Substitutions in a nanobody designed against a NIPSNAP domain-containing protein

The target is a NIPSNAP domain-containing protein from Bacillariophyta, possibly one domain of it: MSRAPGLGRALQTLRVGSLPPTAIRTATATRSSSSSPLVELREYALKPEFSTPYLYATGTAADLRKSLSPLRFFSMPDTGGELNKATHAYYYQGGHEERNAKRAAMATNAEWKAYLESCRPCMNSQSSLLFVEAPLVGQMDQVLGLADEPQSDNGNDTILEIRRYKLKLGYDTVPKFLNLFAQGLPSKLNADGTDPTTSLVTLLYCEVGRLNEVIEIWRHGDGSAAMEQSRVAARNAHEWREAIASIADLAIEFSSTIHKPAPFSPIR

The starting nanobody, numbered sequentially along its chain, is: QLQLVESGGGLVQAGGSMRLSCAASGTISDYVMGWHRQAPGKQRELVAKIRNSSTRYDDSVKGRFTISRDNTKNTVYLQMNSLKVEDTAVYYCAASNLILRGLDYWGQGTQVTVSS

Predicted starting complex, target first:
Amino acid sequence: MSRAPGLGRALQTLRVGSLPPTAIRTATATRSSSSSPLVELREYALKPEFSTPYLYATGTAADLRKSLSPLRFFSMPDTGGELNKATHAYYYQGGHEERNAKRAAMATNAEWKAYLESCRPCMNSQSSLLFVEAPLVGQMDQVLGLADEPQSDNGNDTILEIRRYKLKLGYDTVPKFLNLFAQGLPSKLNADGTDPTTSLVTLLYCEVGRLNEVIEIWRHGDGSAAMEQSRVAARNAHEWREAIASIADLAIEFSSTIHKPAPFSPIR
Amino acid sequence: QLQLVESGGGLVQAGGSMRLSCAASGTISDYVMGWHRQAPGKQRELVAKIRNSSTRYDDSVKGRFTISRDNTKNTVYLQMNSLKVEDTAVYYCAASNLILRGLDYWGQGTQVTVSS
């Protein structure tokens, strides 16, 4: 049983907050940060009038970006918040060491510098947040949606549904969220009526940034109609509904935005 | 790794019927199952997908083709009725994860030839 199909095994891997104190201390002292994968979420606040030129320049440099960094998705918001904030995610299997090395190499790359100079006028600000992928979903390192290999869907109507949770303060709040999510997830994934193009992309909890933040990302290959159909189906996913109700008690705020992936995005 | 093996293809006259089967090497309840086809010189295209009881069909086959699955037998079916010459293609079974990862799993394909 090399694959872990059951939720019980996912729950065991999600119990970071339940680790014995000595295991946490020992892991911190003896484990290399390069063995702890990270997801970097970068967001660029664009000037509204420069979104189109920014996307053209970024599309032209897409192969360069992919050669220098482990890009997993690049998307623009469609609705649910600010419309001029480009969002892109990177998976560093080697953790902080890999990120530091790749960021340093990018800083000295002349073609990358030229790209950045062309895009600087389009931006008001940049942000970077680091996350850990929840063990039950740890699949972003396996995304192979390269430009020449189509997804199994026929359409170009893909949306990314990005749900962000700001949780109450507390050292066990994120672990409680992750356990509840893992308990409810199978009933959502298996709910009758769920659109065939709906899939969970990832679940992220913050490592550097807003520490009580969790991000849940879904892909809907047939667009907002698929998302709506899947939301309707989820209303009959009783374990999911119980989990979400309990998660709501842990949350200060949560929001949903819909993004459209760029044509060069690996997840699209 | 999930392995998929198609069967049931062959020669059939226009207006006829045919049923394709796809046997999986493991449990399929964790997957979205589908049928795709590729005619000579054309790109592979989706024919139908099934997730639990939810189905989605290409417009060219709606009302003529029916996808179904038997999770206890780890098998997916495509019932093809009122076949047309333009349905001639290699038909592939595919499995996609409910959690997005990697490329889909594909079978080797089975030839369907519809003669006039």

None of these binders has been made or assayed, so all structures and outcomes are computed.

Trial 1 changes leucine 98 to isoleucine, isoleucine 99 to phenylalanine and leucine 100 to isoleucine in the binder's CDR3. The variant is predicted to bind more tightly and becomes the incumbent. Binder positions 98 and 100 lose their backbone hydrogen bonds with target Leu200, while Phe99 lies against a target helix at Pro186, Leu189 and Asn190. In the altered pose, binder Arg101 hydrogen-bonds to the Leu200 backbone, and binder Asn52 and Asp58 gain bonds to target Asn190 and Asn154, respectively. Broader coverage of the helix may help, but no substitution is isolated.

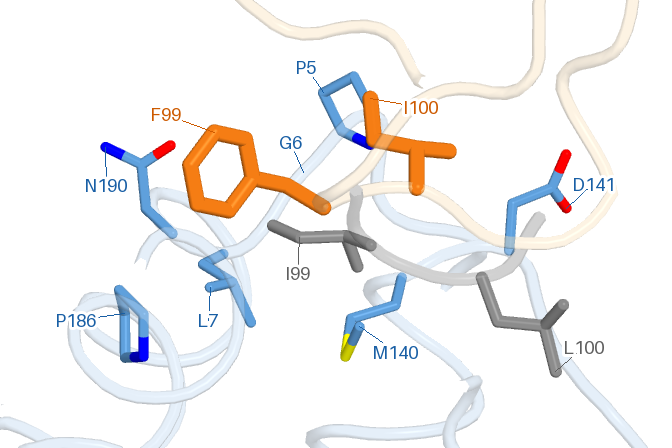
Leucine 100 to isoleucine and isoleucine 99 to phenylalanine near target Met140, Pro186 and Asn190, with old side chains gray, new ones orange and target residues blue. Only one of the repeated predictions is pictured each time, with dashes for its possible hydrogen bonds; the discussion ignores those that don't recur across predictions.

Trial 2, asparagine 52 to aspartate and serine 54 to threonine in CDR2, is computed to be strongly unfavorable. Position 52 loses its hydrogen bonds to target Asn190 and brings a negative charge near target Asp192, probably causing repulsion. Thr54 also lacks the serine's bonds to the target backbone at Gly193 and Thr194.

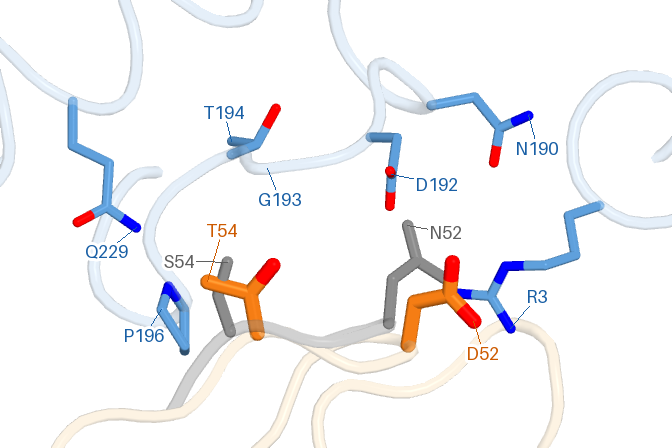
Serine 54 to threonine and asparagine 52 to aspartate near target Asn190, Asp192 and Gly193.

Trial 3 changes isoleucine 98 to leucine, phenylalanine 99 to tryptophan and arginine 101 to serine, and is far inferior by the score. Trp99 reaches more target residues, but Leu98 only grazes the helix, Ser101 makes no bond to target Leu200, and the bonds gained by binder Asn52 and Asp58 disappear. The larger ring apparently does not compensate.

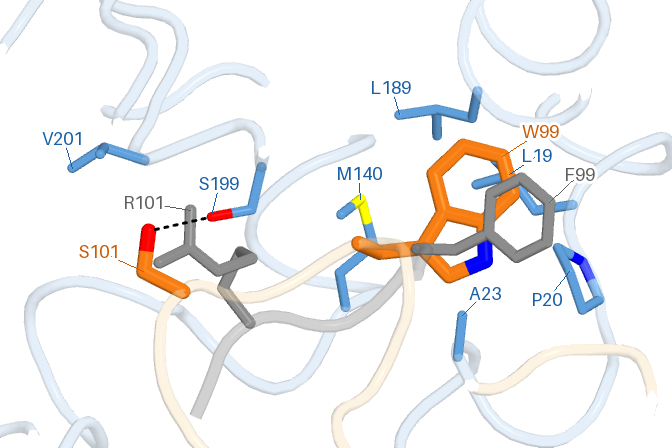
Arginine 101 to serine and phenylalanine 99 to tryptophan near target Met140, Leu189 and Val201.

Trial 4 changes serine 54 to alanine and, in CDR3, aspartate 104 to glutamate. The pair is computed to be favorable and is kept. Ala54 still touches target Gly193 but has no hydroxyl to bond with that loop, and neither residue at 104 makes a lasting contact. The binder moves, bringing its Arg101 against target Gly145, but these contacts do not clearly explain the gain.

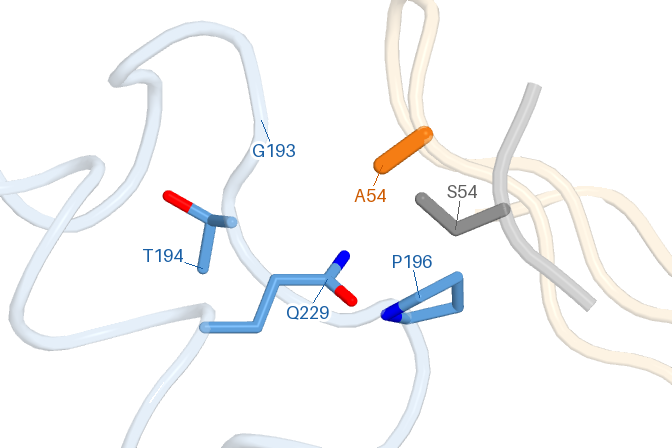
Serine 54 to alanine beside target Gly193, Thr194 and Pro196.

Trial 5, with arginine 51 to lysine in CDR2 and asparagine 97 to phenylalanine in CDR3, is predicted to bind much more weakly. No reliable pose emerges. In the incumbent, Asn97 has no persistent contact, whereas Arg51 hydrogen-bonds to the target backbone at Leu189, Asp195 and Thr198. Lysine's single amine probably cannot reproduce that network, though Phe97 may also contribute.

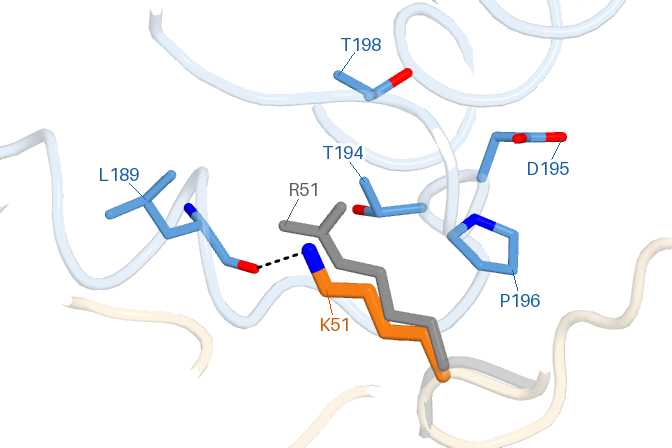
Arginine 51 to lysine among target Leu189, Asp195 and Thr198.

Trial 6 changes valine 32 to isoleucine in CDR1 and arginine 56 to tyrosine in CDR2. Superior by the score, it replaces the incumbent. Position 56 gives up salt bridges with target Asp195 and Asp222 and a hydrogen bond to Gln229, and the tyrosine rests against target Pro196, Thr197 and Asp222. Ile32 touches Pro196 less than valine does. A flat ring may suit this loop surface, although the two effects are not separated.

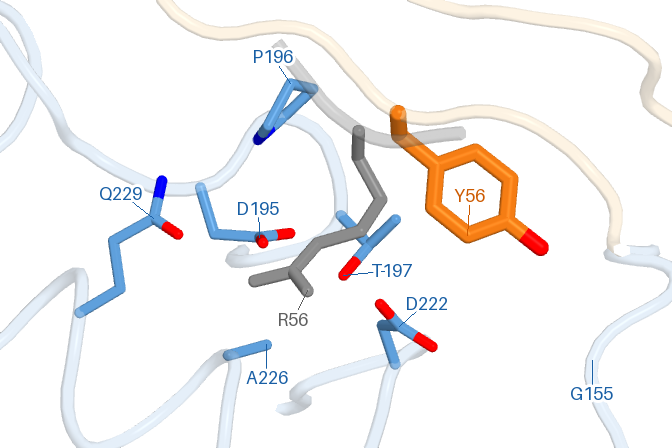
Arginine 56 to tyrosine near target Asp195, Pro196, Thr197 and Asp222.

Trial 7, tyrosine 56 to lysine with glycine 102 to tyrosine in CDR3, is predicted to bind more weakly. Lys56 forms a salt bridge with target Asp222, Tyr102 meets target Leu146 and Ala147, and binder Glu104 reaches target Pro150 and Gln151. Binder Arg101 pairs with target Glu149 but releases the Leu200 backbone. Losing that bond and the ring at 56 may outweigh the additions.

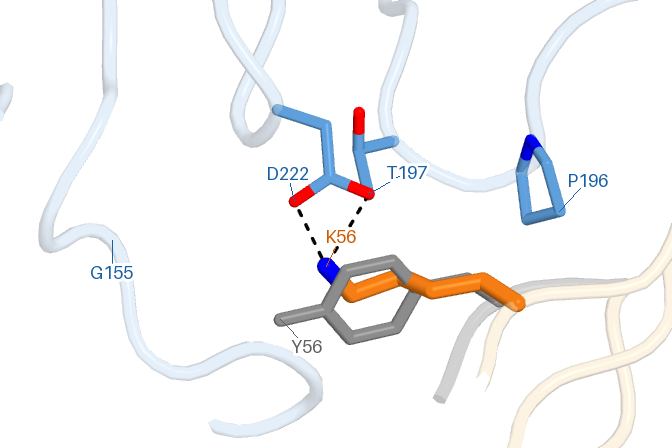
Tyrosine 56 to lysine near target Pro196, Thr197 and Asp222.

Trial 8 combines aspartate 30 to asparagine in CDR1, alanine 54 to serine and phenylalanine 99 to leucine, and is computed to be highly unfavorable. Ser54 recovers its hydrogen bonds, and position 30 loses only a marginal contact with target Arg9. Leu99 retains target Leu189 but not Pro186 or Asn190, and binder Asn52 loses a bond to Asn190. Reduced contact with the helix is a plausible cause.

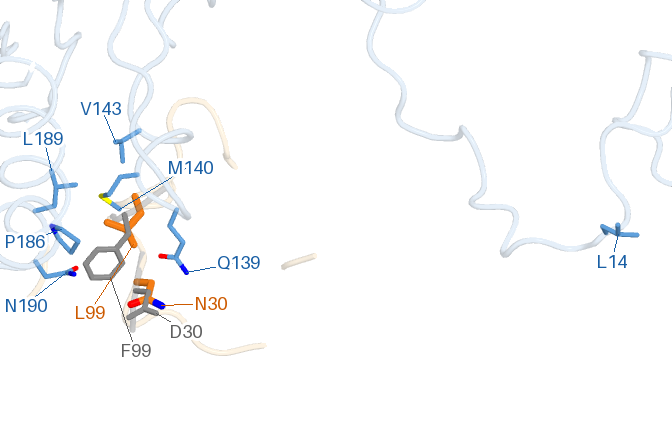
Phenylalanine 99 to leucine and aspartate 30 to asparagine, with target Pro186, Leu189 and Asn190.

Trial 9 changes serine 29 to threonine in CDR1 and arginine 101 to tyrosine, and is inferior by the score. Position 29 remains without a stable contact. Arg101 lies against target Leu144 and Gly145 and hydrogen-bonds to the strand backbone at Leu200 and Val201, whereas Tyr101 merely rests on target Ser199 and Val201. Binder Asn52 and Ser53 also lose hydrogen bonds, so the cost may extend into CDR2.

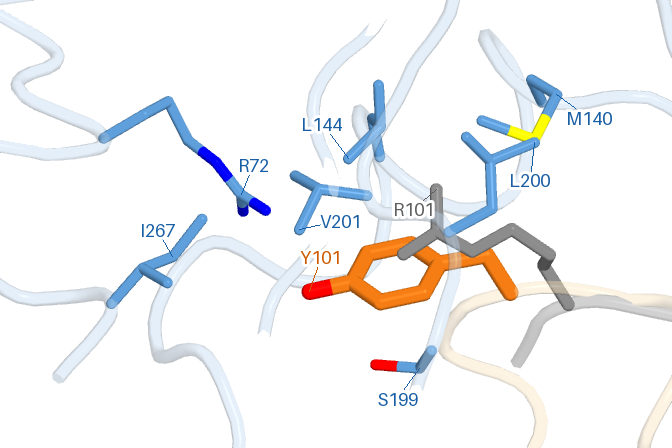
Arginine 101 to tyrosine near target Ser199, Leu200 and Val201.

In trial 10, tyrosine 31 to aspartate in CDR1 and arginine 101 to tryptophan give a variant predicted to bind far more weakly. It cannot be placed reliably. Because Tyr31 has no consistent target contact, loss of the arginine's bonds to the strand is the likelier explanation.

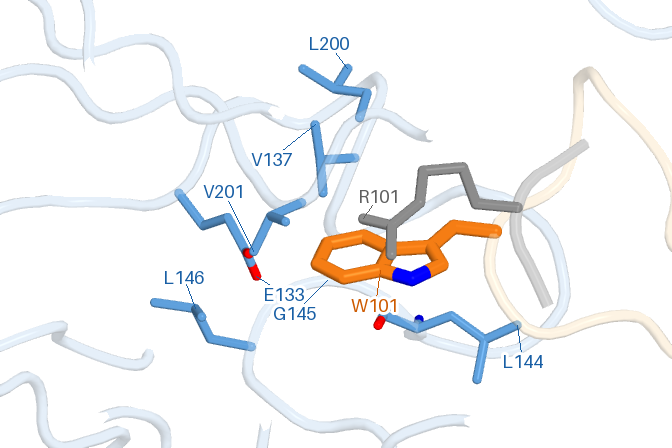
Arginine 101 to tryptophan, overlaid on the incumbent's pose near target Leu144, Leu200 and Val201.

Trial 11, tyrosine 31 to glutamine and phenylalanine 99 to isoleucine, is greatly inferior by the score. Position 31 stays unengaged. Ile99 touches target Leu14, Pro186 and Leu189 but misses Asn190, to which binder Asn52 again loses a bond. As with leucine, an aliphatic side chain seems a poor replacement for the phenyl ring.

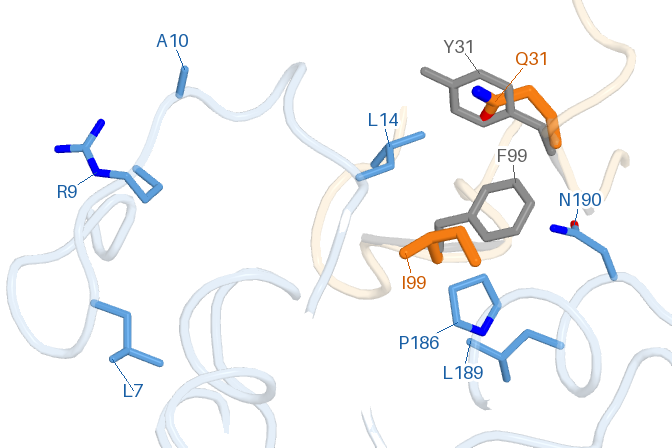
Phenylalanine 99 to isoleucine and tyrosine 31 to glutamine, with target Leu14, Pro186, Leu189 and Asn190.

Trial 12 changes aspartate 30 to asparagine and arginine 101 to proline, and is computed to be very unfavorable. The pose is uncertain. Asp30 only brushes target Arg9, so suspicion falls on the proline, which cannot donate hydrogen bonds to the target strand and may distort CDR3.

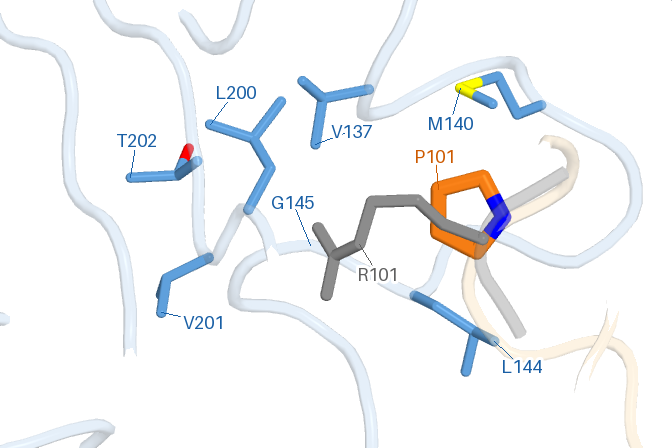
Arginine 101 to proline, overlaid on the incumbent's pose near target Gly145, Leu200 and Val201.

Trial 13, alanine 54 to histidine and isoleucine 100 to asparagine, is predicted to bind much more weakly. No dependable structure is available to explain why. Histidine may be too bulky where Ala54 meets target Gly193 and Pro196, while Asn100 makes polar a position that lightly touches target Met140.

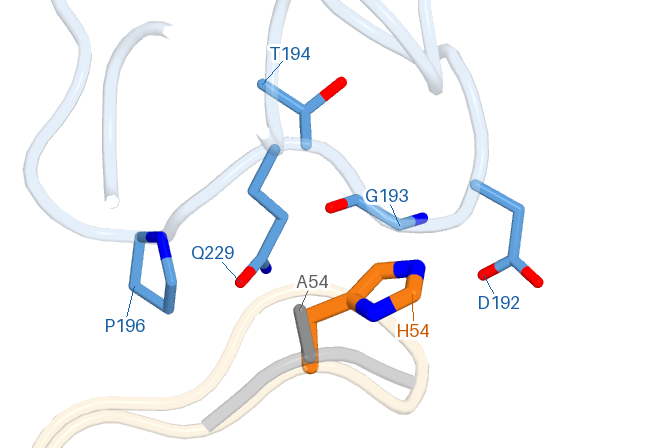
Alanine 54 to histidine, overlaid on the incumbent's pose near target Gly193 and Pro196.

Trial 14 changes threonine 55 to valine in CDR2 and arginine 101 to glutamine. It is about equal by the score, and the incumbent stands. Both residues at 55 only skim target Pro196. Gln101 loses most of the arginine's contacts but keeps the hydrogen bond to the target Leu200 backbone, suggesting that this bond matters more than the charge.

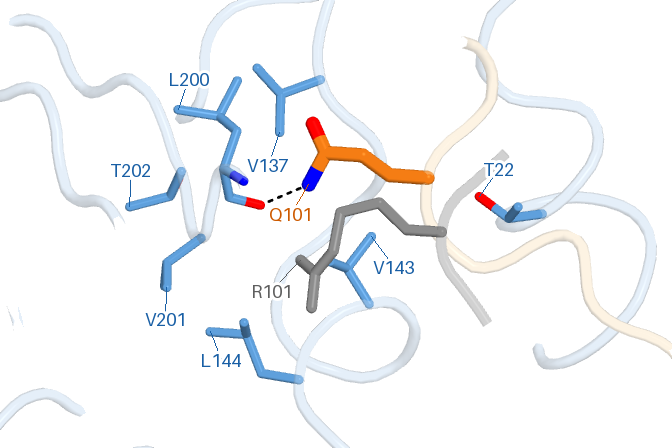
Arginine 101 to glutamine near target Leu144, Leu200 and Val201.

Trial 15 combines asparagine 52 to phenylalanine, isoleucine 100 to serine and arginine 101 to valine, and is far inferior by the score. Its placement is unresolved. The side chains of Phe52 and Val101 cannot hydrogen-bond to target Asn190 and Leu200, so the binder probably loses anchorage on both helix and strand.

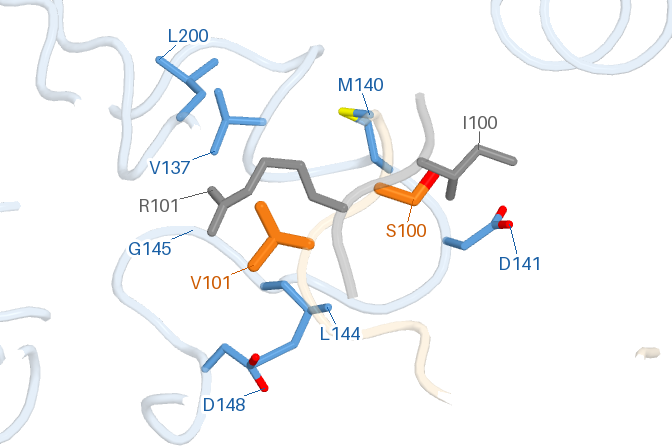
Arginine 101 to valine and isoleucine 100 to serine, overlaid on the incumbent's pose near target Met140 and Leu200.

Trial 16 changes arginine 51 to methionine, threonine 55 to phenylalanine and glutamate 104 to leucine, and is computed to be strongly unfavorable. It yields no trustworthy pose. Thr55 and Glu104 make little or no contact in the incumbent, so a likely cause is methionine's inability to replace the bonds from Arg51 to the target backbone.

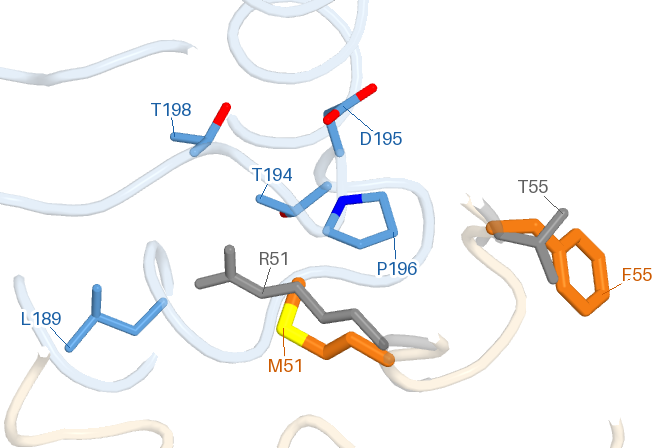
Arginine 51 to methionine and threonine 55 to phenylalanine, overlaid on the incumbent's pose near target Leu189, Asp195 and Thr198.

The best design is that of trial 6, carrying Ile32, Ala54, Tyr56, Ile98, Phe99, Ile100 and Glu104. It has a confidently modelled interface and is predicted to bind far more tightly than the starting nanobody. Its sequence is: QLQLVESGGGLVQAGGSMRLSCAASGTISDYIMGWHRQAPGKQRELVAKIRNSATYYDDSVKGRFTISRDNTKNTVYLQMNSLKVEDTAVYYCAASNIFIRGLEYWGQGTQVTVSS

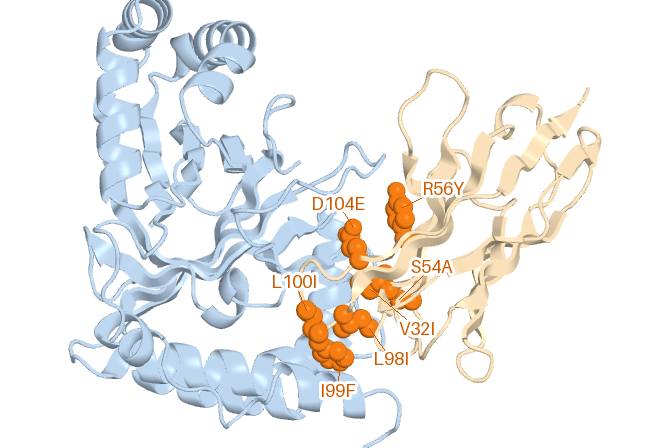
The final complex, with the target pale blue, the binder pale orange and side chains that differ from the start as orange spheres.

The predictions favor a binder that hydrogen-bonds to the target's backbone and covers the neighboring surface with rings. In CDR2, they favor arginine at 51 for the backbone of target Leu189, Asp195 and Thr198, asparagine at 52 for target Asn190, a small residue at 54 beside target Gly193, and tyrosine at 56 against target Pro196 and Thr197. In CDR3, they favor isoleucine at 98 and phenylalanine at 99 on the helix around target Leu189, and a flexible donor at 101, arginine or glutamine, for the target Leu200 backbone.

Because substitutions always come in groups, these assignments are inferences. On that basis, the predictions disfavor replacing binder Arg51 or Phe99, an acidic or aromatic residue at 52, bulk at 54, and short or aromatic residues at 101. Added salt bridges and extra contacts do not by themselves bring tighter predicted binding.